# Substitutions in a nanobody designed against a dinitrogenase iron-molybdenum cofactor biosynthesis domain

The target was a bacterial protein containing a dinitrogenase iron-molybdenum cofactor biosynthesis domain, and the sequence used may represent only one domain of it. The site combined its N-terminal segment, several strands with adjoining loops, and its C-terminal end. All structures and changes in binding described here were computed, and none was measured.

Target sequence: MDKIALIRIAVPTNDEVNIFPKMLGMADKMFIYEINEVQIKLIEKRNNPYAKTQQHLKTLDVYELLHDCEIIISAHIGKKGIQRLQERGVKLMYKKGNIQKALQDIL

Starting nanobody: EVQLVESGGGLVQAGGSLRLSCVASGIIFGNGLAAWYRQPPGNERDWVATILGDWTSYADSVKGRFTVSRDNAKNTLYLQMNSLEPEDTATYYCWDRKNQIWGQGTLVTVSS

Co-folded model of the target and the binder:
């Protein structure tokens, strides 16, 4: 089935209300939102199994965790993460604070 | 009065090109999410392309042939259609997410 204007947005969060205030890969969860013609809908609360990993490879694994997202809204993203995500055509939007407000401001 | 008005449709030979325009009045597109859809005769409306800020996305069937863009000074959304095929025959609609409104559509007919 062809895409019906569906856009997936990833938002890192620990408290499920606010955008995680530090580096993207350190967040416990990634909220996955899907936008269509009618609504923005939270479709998944995706756990980040790499949040506590101290290895340099956790950055790469986190970006693979978000392989299906076209947009990432985050307070911070590391330089290597920025480069890799931009090479994949991912839109990076830097925001802090409340998730719902950030989604409304962007859309 | 809030409306979207599409134009630029018509009859074109396969392999040809058309540029569709969608002019907004009563609202401003800005950098918001907007899209093009099409409805082939006797079929459901299908997604064609989306633009959000500078980010764009296309249905597989039109990738490499169609380009969506906007000109905020003219409050206009564009769809450049190249290498047209008979299967592209449809009424093309623009859509604005923020205001959740559709245009009236413009008919594109591609002959062999």
């Amino acid at each position: 089935m062809d895409k019906i204007a569906l856009i997936r947005i990833a938002v890192p969060t620990n408290d499920e209300v606010n955008i995680f205030p530090k580096m993207l890969g350190m967040a416990d969860k990634m909220f996955i939102y899907e936008i269509n013609e009618v609504q923005i809908k939270l479709i998944e609360k995706r756990n980040n199994p790499y949040a506590k990993t101290q290895q340099h490879l956790k950055t790469l694994d986190v970006y693979e965790l978000l392989h299906d997202c076209e947009i990432i809204i985050s307070a911070h993203i590391g330089k290597k993460g920025i480069q890799r995500l931009q090479e994949r055509g991912v839109k990076l939007m830097y925001k802090k604070g409340n998730i719902q407000k950030a989604l409304q401001d962007i859309l | 009065e809030v409306q979207l008005v599409e134009s630029g449709g018509g009859l074109v030979q396969a392999g040809g090109s058309l540029r569709l325009s969608c002019v907004a009045s009563g609202i401003i597109f800005g950098n918001g999410l907007a899209a093009w859809y099409r409805q082939p005769p006797g079929n459901e409306r299908d997604w064609v392309a989306t633009i959000l800020g500078d980010w764009t996305s296309y249905a597989d069937s039109v990738k490499g042939r169609f380009t969506v863009s906007r000109d905020n000074a003219k409050n206009t959304l564009y769809l450049q259609m190249n290498s047209l095929e008979p299967e592209d025959t449809a009424t093309y609609y623009c859509w604005d997410r923020k205001n959740q409104i559709w245009g009236q559509g413009t008919l594109v007919t591609v002959s062999s």

Residues are numbered sequentially along each chain, without an antibody numbering scheme. Each mutant was built from and compared with the template, meaning the best design up to that point.

## Nonpolar contacts of the three CDRs

The CDR2 substitution L52D was predicted to impair binding. The binder's Leu52 had rested against target Met93 and Leu107, whereas the mutant could not be placed reliably on the target. A carboxylate is costly to bury among nonpolar side chains, which probably accounted for the result.

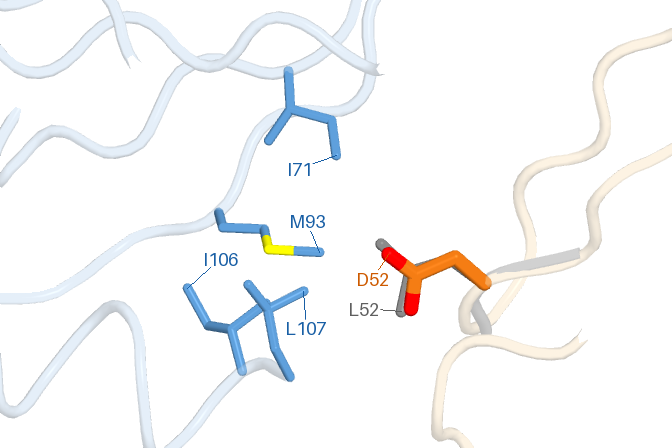
L52D overlaid on the template's pose near target Ile71, Met93, Ile106 and Leu107, with the old side chain gray, the new one orange and target residues blue. Only one of the repeated predictions is pictured each time, with dashes for its possible hydrogen bonds; the discussion ignores those that don't recur across predictions.

With W95D, in CDR3, predicted affinity fell. The binder's Trp95 had lain against target Glu37, and no dependable binding mode emerged for the aspartate mutant. Repulsion between two neighboring carboxylates was a plausible cause.

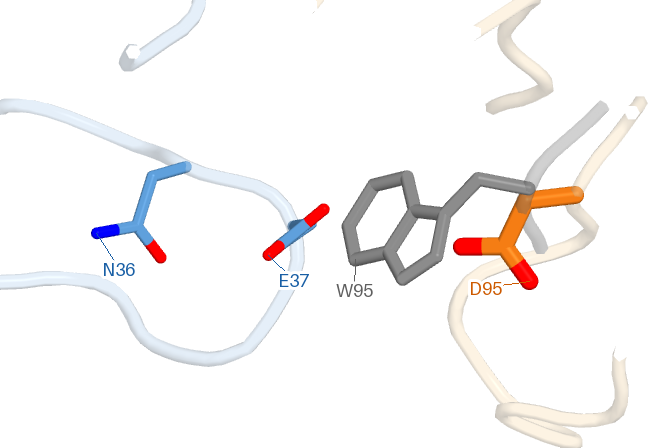
W95D beside target Asn36 and Glu37.

W95K ranked about level with the template and was not retained. The lysine only grazed target Glu37 and Val38, forming no salt bridge despite its charge. Binder Leu33 and Ala35 came against Glu37, and binder Leu52 reached target Ile71, perhaps compensating for the missing ring.

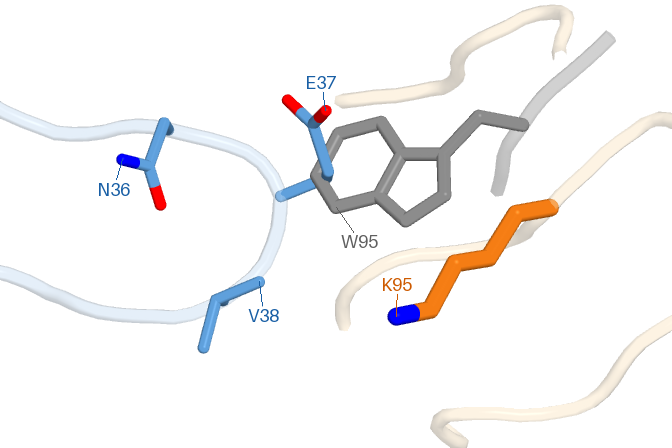
W95K with target Asn36, Glu37 and Val38.

The combination of W55R, W95S and Q100T was predicted to diminish binding. In the template, binder Trp55 covered target Ile7, Glu70 and Lys91, Trp95 met Glu37, and Gln100 hydrogen-bonded to the backbone of Val38. The mutant's placement was uncertain. Removing two large rings may have cost too much contact surface, although no single substitution could be blamed.

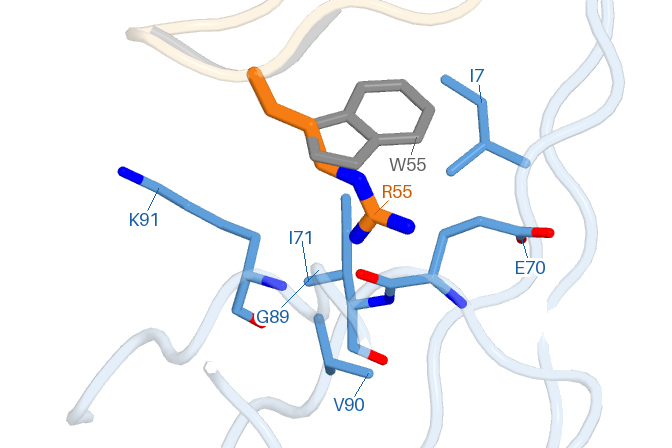
W55R superimposed on the template's pose near target Ile7, Glu70, Ile71 and Lys91.

L33M, in CDR1, left predicted affinity essentially unchanged and was set aside. The flexible methionine contacted target Ile35 where leucine had contacted Ile7, and the hydrogen bond from binder Tyr37 to target Glu37 disappeared. One nonpolar contact apparently stood in for another.

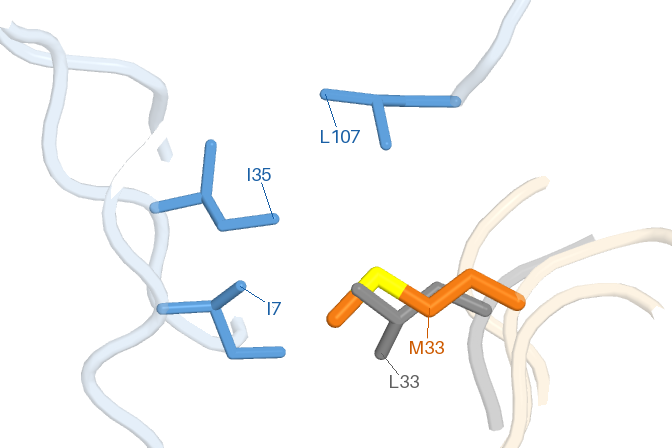
L33M with target Ile7, Ile35 and Leu107.

A mutant carrying L33D, L52V and R97I ranked lower and yielded no trustworthy model of the complex. The original binder residues had all touched nonpolar target side chains: Leu33 met Ile7, Leu52 met Met93 and Leu107, and Arg97 met Ile35 and Ile40. Adding a charge to this surface while shortening two side chains probably suited it poorly, but the effects were not separated.

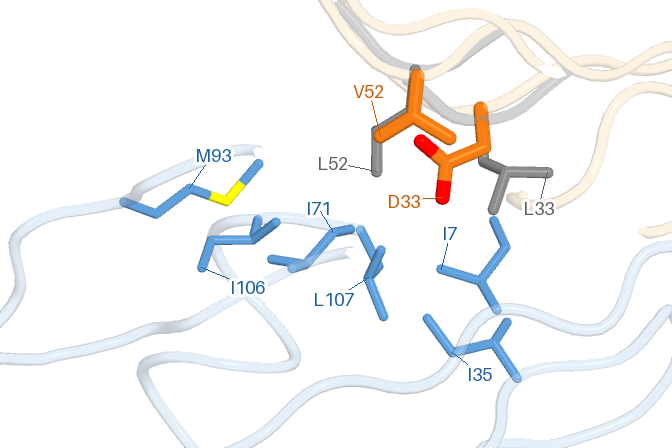
L52V and L33D laid onto the template's pose near target Ile7, Ile35, Met93 and Leu107.

## CDR2 and the surface around target Glu70

S57K was predicted to improve binding. The binder's Ser57 had made no persistent contact, while the lysine formed a salt bridge with target Glu70 and a hydrogen bond to the backbone of Leu6. Its length and positive charge evidently reached partners that serine could not. This mutant became the template.

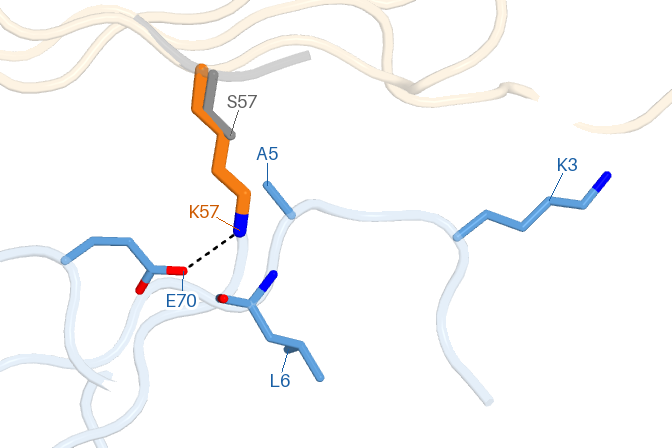
S57K with target Lys3, Ala5, Leu6 and Glu70.

Predicted affinity rose with W55F, which was also carried forward. Phenylalanine kept the tryptophan's contacts with target Ile7, Glu70 and Lys91 and added Ile71. Binder Leu52 also reached Ile71, and Lys57 settled against Glu70. In the binder's framework, Trp47 gained contact with target Leu6 but lost Ala5 and a backbone hydrogen bond with Lys3. The smaller ring may have let CDR2 sit more closely.

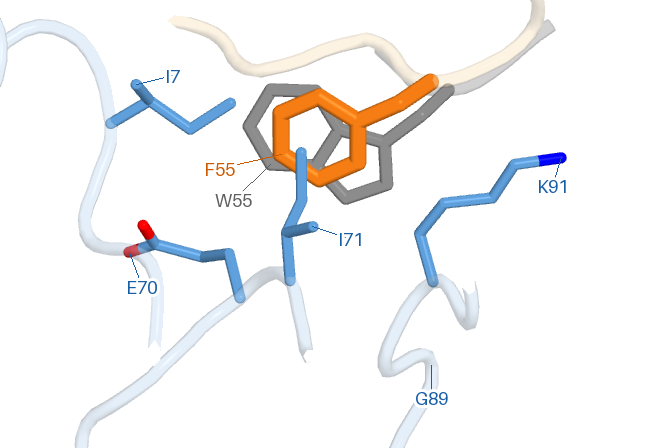
W55F among target Ile7, Glu70, Ile71, Gly89 and Lys91.

Together, L52N, F55Y and K98P were predicted to impair binding severely, and no reliable arrangement of the two chains was found. Binder Leu52 had been surrounded by target Ile71, Met93, Ile106 and Leu107, an unpromising environment for a polar amide. However, the hydroxyl added to binder Phe55 could also have contributed, as could a rigid proline in place of Lys98, which had only brushed target Leu107.

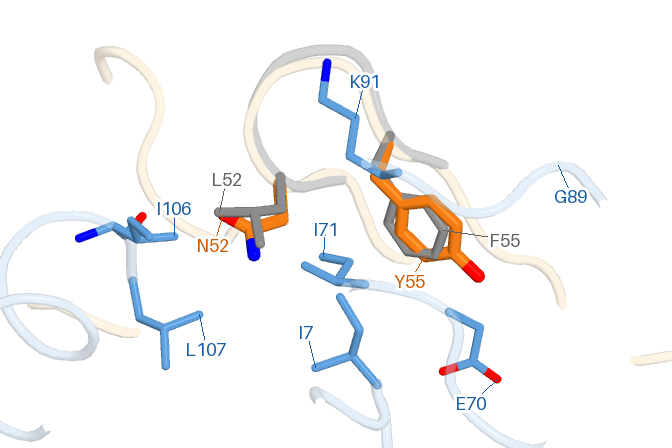
L52N and F55Y overlaid on the template's pose near target Ile7, Glu70, Ile71, Lys91, Ile106 and Leu107.

## The CDR3 loop and the contacts with target Lys91

R97Y made no appreciable difference to predicted binding and was not kept. The binder's arginine had touched target Ile40 and Leu107. Tyrosine lay against Ile35, Gln39 and Leu107 and hydrogen-bonded to the backbone of Ile40. The position thus accommodated a ring, although the contacts did not explain why it brought no gain.

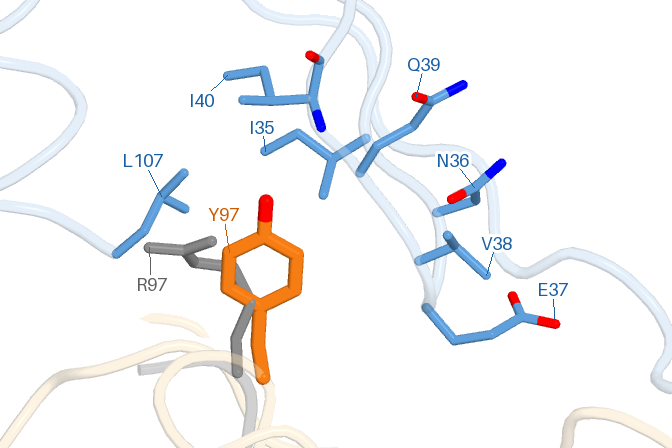
R97Y with target Ile35, Gln39, Ile40 and Leu107.

D54P, in CDR2, ranked lower. Proline still touched target Lys91 but could not reproduce the aspartate's salt bridge, and the nanobody shifted on the target. Binder Arg97 gained hydrogen bonds to the backbone of target Asn36 and Val38, while binder Trp47 and Trp95 lost contact with target Leu6. Either the absence of a polar partner for Lys91 or proline's constraint on the loop could have been responsible.

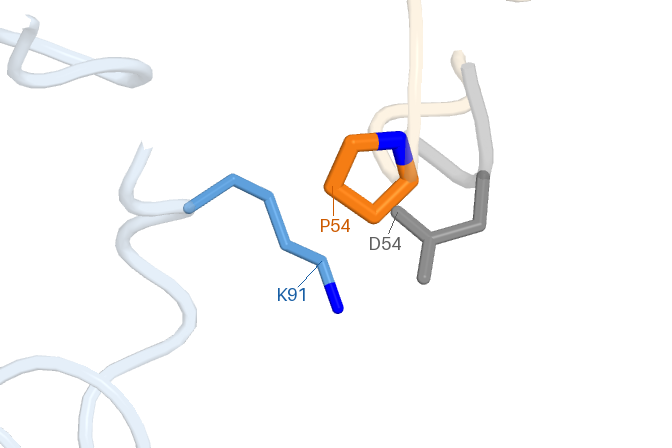
D54P beside target Lys91.

G53D, R97W and K98R, introduced together, were predicted to boost binding. Binder position 53 had lacked a stable contact, and its new aspartate lay against target Lys91 and Met93, forming a salt bridge with the lysine. Trp97 spread across target Ile35, Glu37, Gln39, Ile40 and Leu107 and hydrogen-bonded to the backbone of Asn36. Arg98 leaned on target Leu107 and hydrogen-bonded to the backbone of Gln104 and Asp105, at a helix end where exposed carbonyls suit a positive group. Binder Gln100 also bonded to the backbone of target Glu37. All three substitutions entered the template, with their individual contributions unresolved.

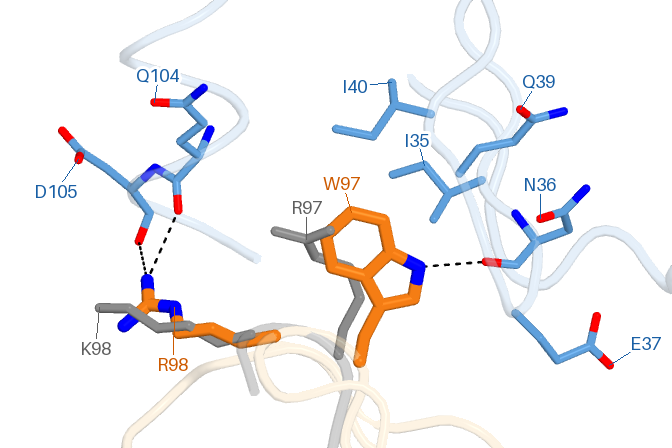
R97W and K98R with target Ile35, Asn36, Glu37, Gln39, Ile40, Gln104 and Asp105.

## The nonpolar center and its polar margins

With L52F, D53I and Q100N, predicted affinity fell sharply. The binder's Phe52 exchanged target Ile7 for Ile35, Ile53 touched Met93 but lacked the salt bridge to Lys91, and the shorter Asn100 no longer held the backbone of Glu37. Binder Leu33 also lost its contact and backbone hydrogen bond with target Leu107, and Thr50 left Ile7. The bulkier ring may have displaced its neighbors, though the lost polar bonds offered another explanation.

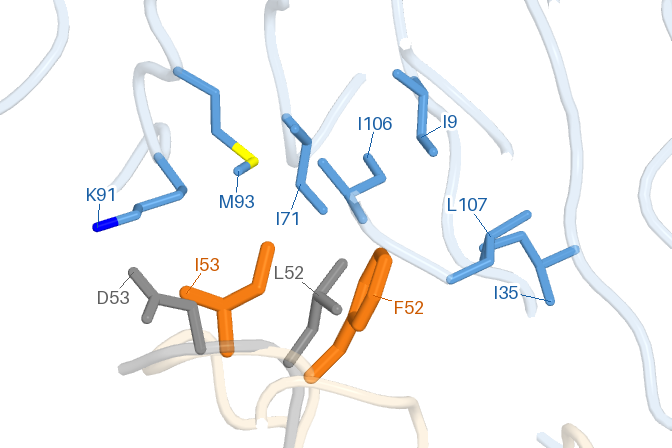
L52F and D53I with target Ile35, Ile71, Lys91, Met93, Ile106 and Leu107.

The mutant combining L33P, T50F and W95H ranked much the same as the template, which was therefore kept. Binder Pro33 still touched target Leu107 but lost Ile7 and the backbone hydrogen bond. Phe50 reached target Leu6 as well as Ile7, while His95 retained Glu37 and released Leu6. Elsewhere, target Glu37 exchanged its hydrogen bond with binder Tyr37 for a salt bridge with binder Arg45. Gains and losses appeared to balance.

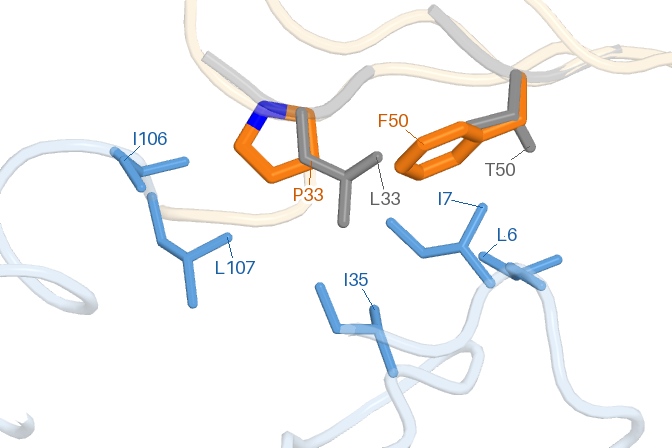
L33P and T50F with target Leu6, Ile7, Ile35, Ile106 and Leu107.

G32D, in CDR1, was predicted to diminish binding. The glycine had made only glancing contact with target Ile106 and Leu107, and the aspartate pressed against Leu107. Binder Leu33 lost target Ile7, and Leu52 lost Ile71 and Leu107. A charged side chain beside the target's nonpolar end seemed to loosen the neighboring contacts.

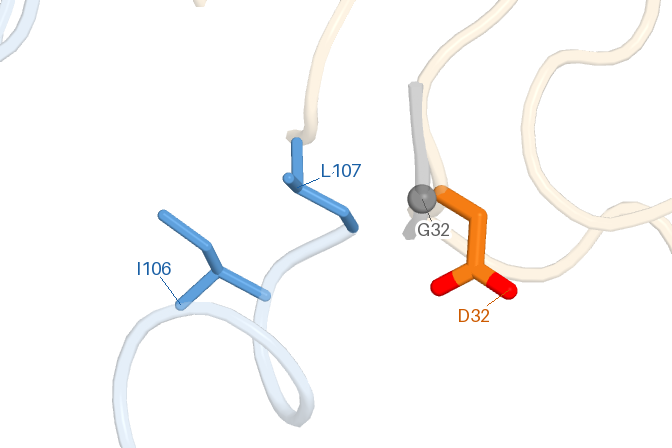
G32D beside target Ile106 and Leu107.

Predicted affinity held roughly steady with D54N, which was not adopted. A hydrogen bond to target Lys91 replaced the salt bridge, and binder Leu33 lost contact with target Ile7. Taken with D54P, this suggested that a neutral polar residue sufficed, at least when binder Asp53 was present to pair with the lysine.

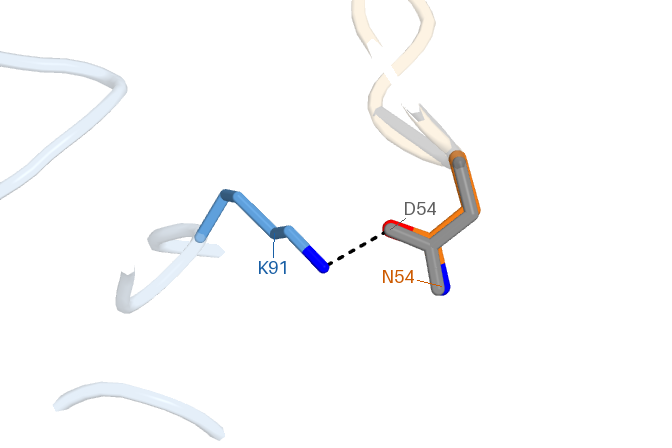
D54N beside target Lys91.

The set of L52A, D53E and F55Y ranked far lower. Binder Leu52 had contacted target Ile7, Ile71, Ile106 and Leu107, but alanine merely skimmed Met93 and Ile106. The longer Glu53 paired with target Lys95 instead of Lys91, while Tyr55 kept the phenylalanine's contacts and added Ile71. Binder Leu33, Tyr37 and Trp47 each lost a contact, although Trp47 and Trp97 gained others. Underfilling the nonpolar center was a likely cause, but it was not tested alone.

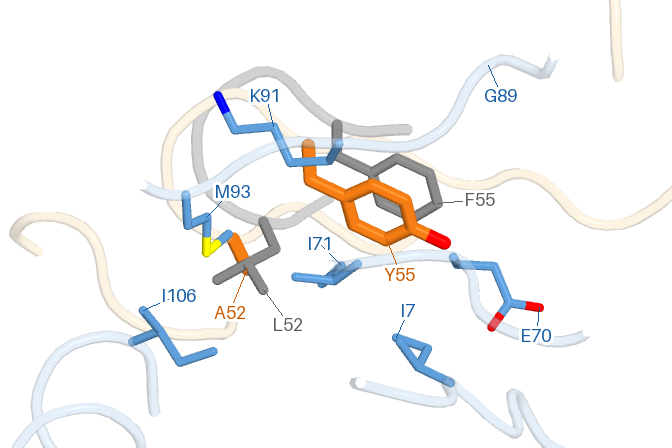
F55Y and L52A with target Ile7, Glu70, Ile71, Lys91, Met93 and Ile106.

W95Q was predicted to leave binding about the same and was not retained. Glutamine traded the ring's contacts with target Leu6 and Glu37 for a hydrogen bond to the Glu37 backbone. Binder Trp97 and Gln100 gained contact with target Val38, while Leu33 lost Ile7 and Tyr37 lost its hydrogen bond. As with lysine, the position appeared not to require an aromatic side chain.

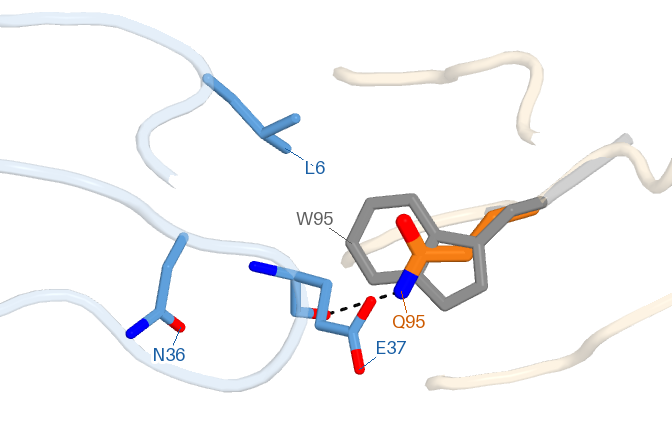
W95Q with target Leu6, Asn36 and Glu37.

## The interface as a whole

The best design carried G53D, W55F, S57K, R97W and K98R. It ranked far higher than the starting nanobody, and its interface was modelled with confidence.

Final nanobody: EVQLVESGGGLVQAGGSLRLSCVASGIIFGNGLAAWYRQPPGNERDWVATILDDFTKYADSVKGRFTVSRDNAKNTLYLQMNSLEPEDTATYYCWDWRNQIWGQGTLVTVSS

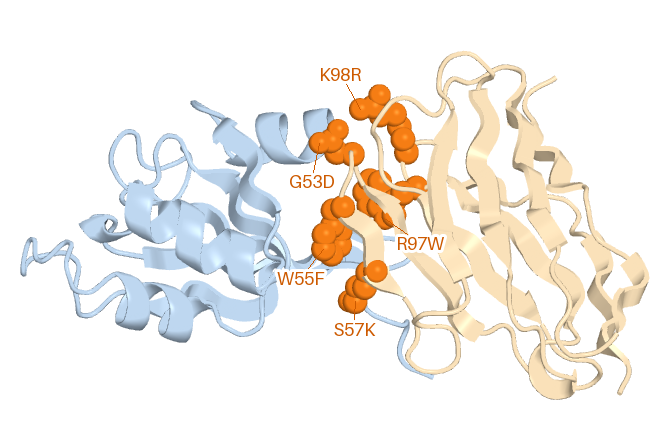
The final complex, with the target pale blue, the binder pale orange and side chains that differ from the start as orange spheres.

The predictions favored a nonpolar center over target Ile7, Ile71, Ile106 and Leu107, covered by binder Leu52 with Leu33 alongside. Every mutant that replaced Leu52 ranked lower, although only aspartate was tried alone, while position 33 tolerated methionine. At binder position 55, phenylalanine was preferred to tryptophan; tyrosine appeared only in combinations that ranked far lower.

Around this center, the predictions favored complementary charges: binder Lys57 for target Glu70, and an aspartate or asparagine at position 54 for target Lys91. Binder Asp53 facing Lys91, Trp97 across target Ile35 to Ile40, and Arg98 at the target's C-terminal helix were favored as a group. Binder position 95 accepted tryptophan, lysine or glutamine.

The substitutions to avoid, by these predictions, were proline at binder position 54 and aspartate at positions 32, 52 or 95, where its charge would face nonpolar target residues or the like-charged Glu37.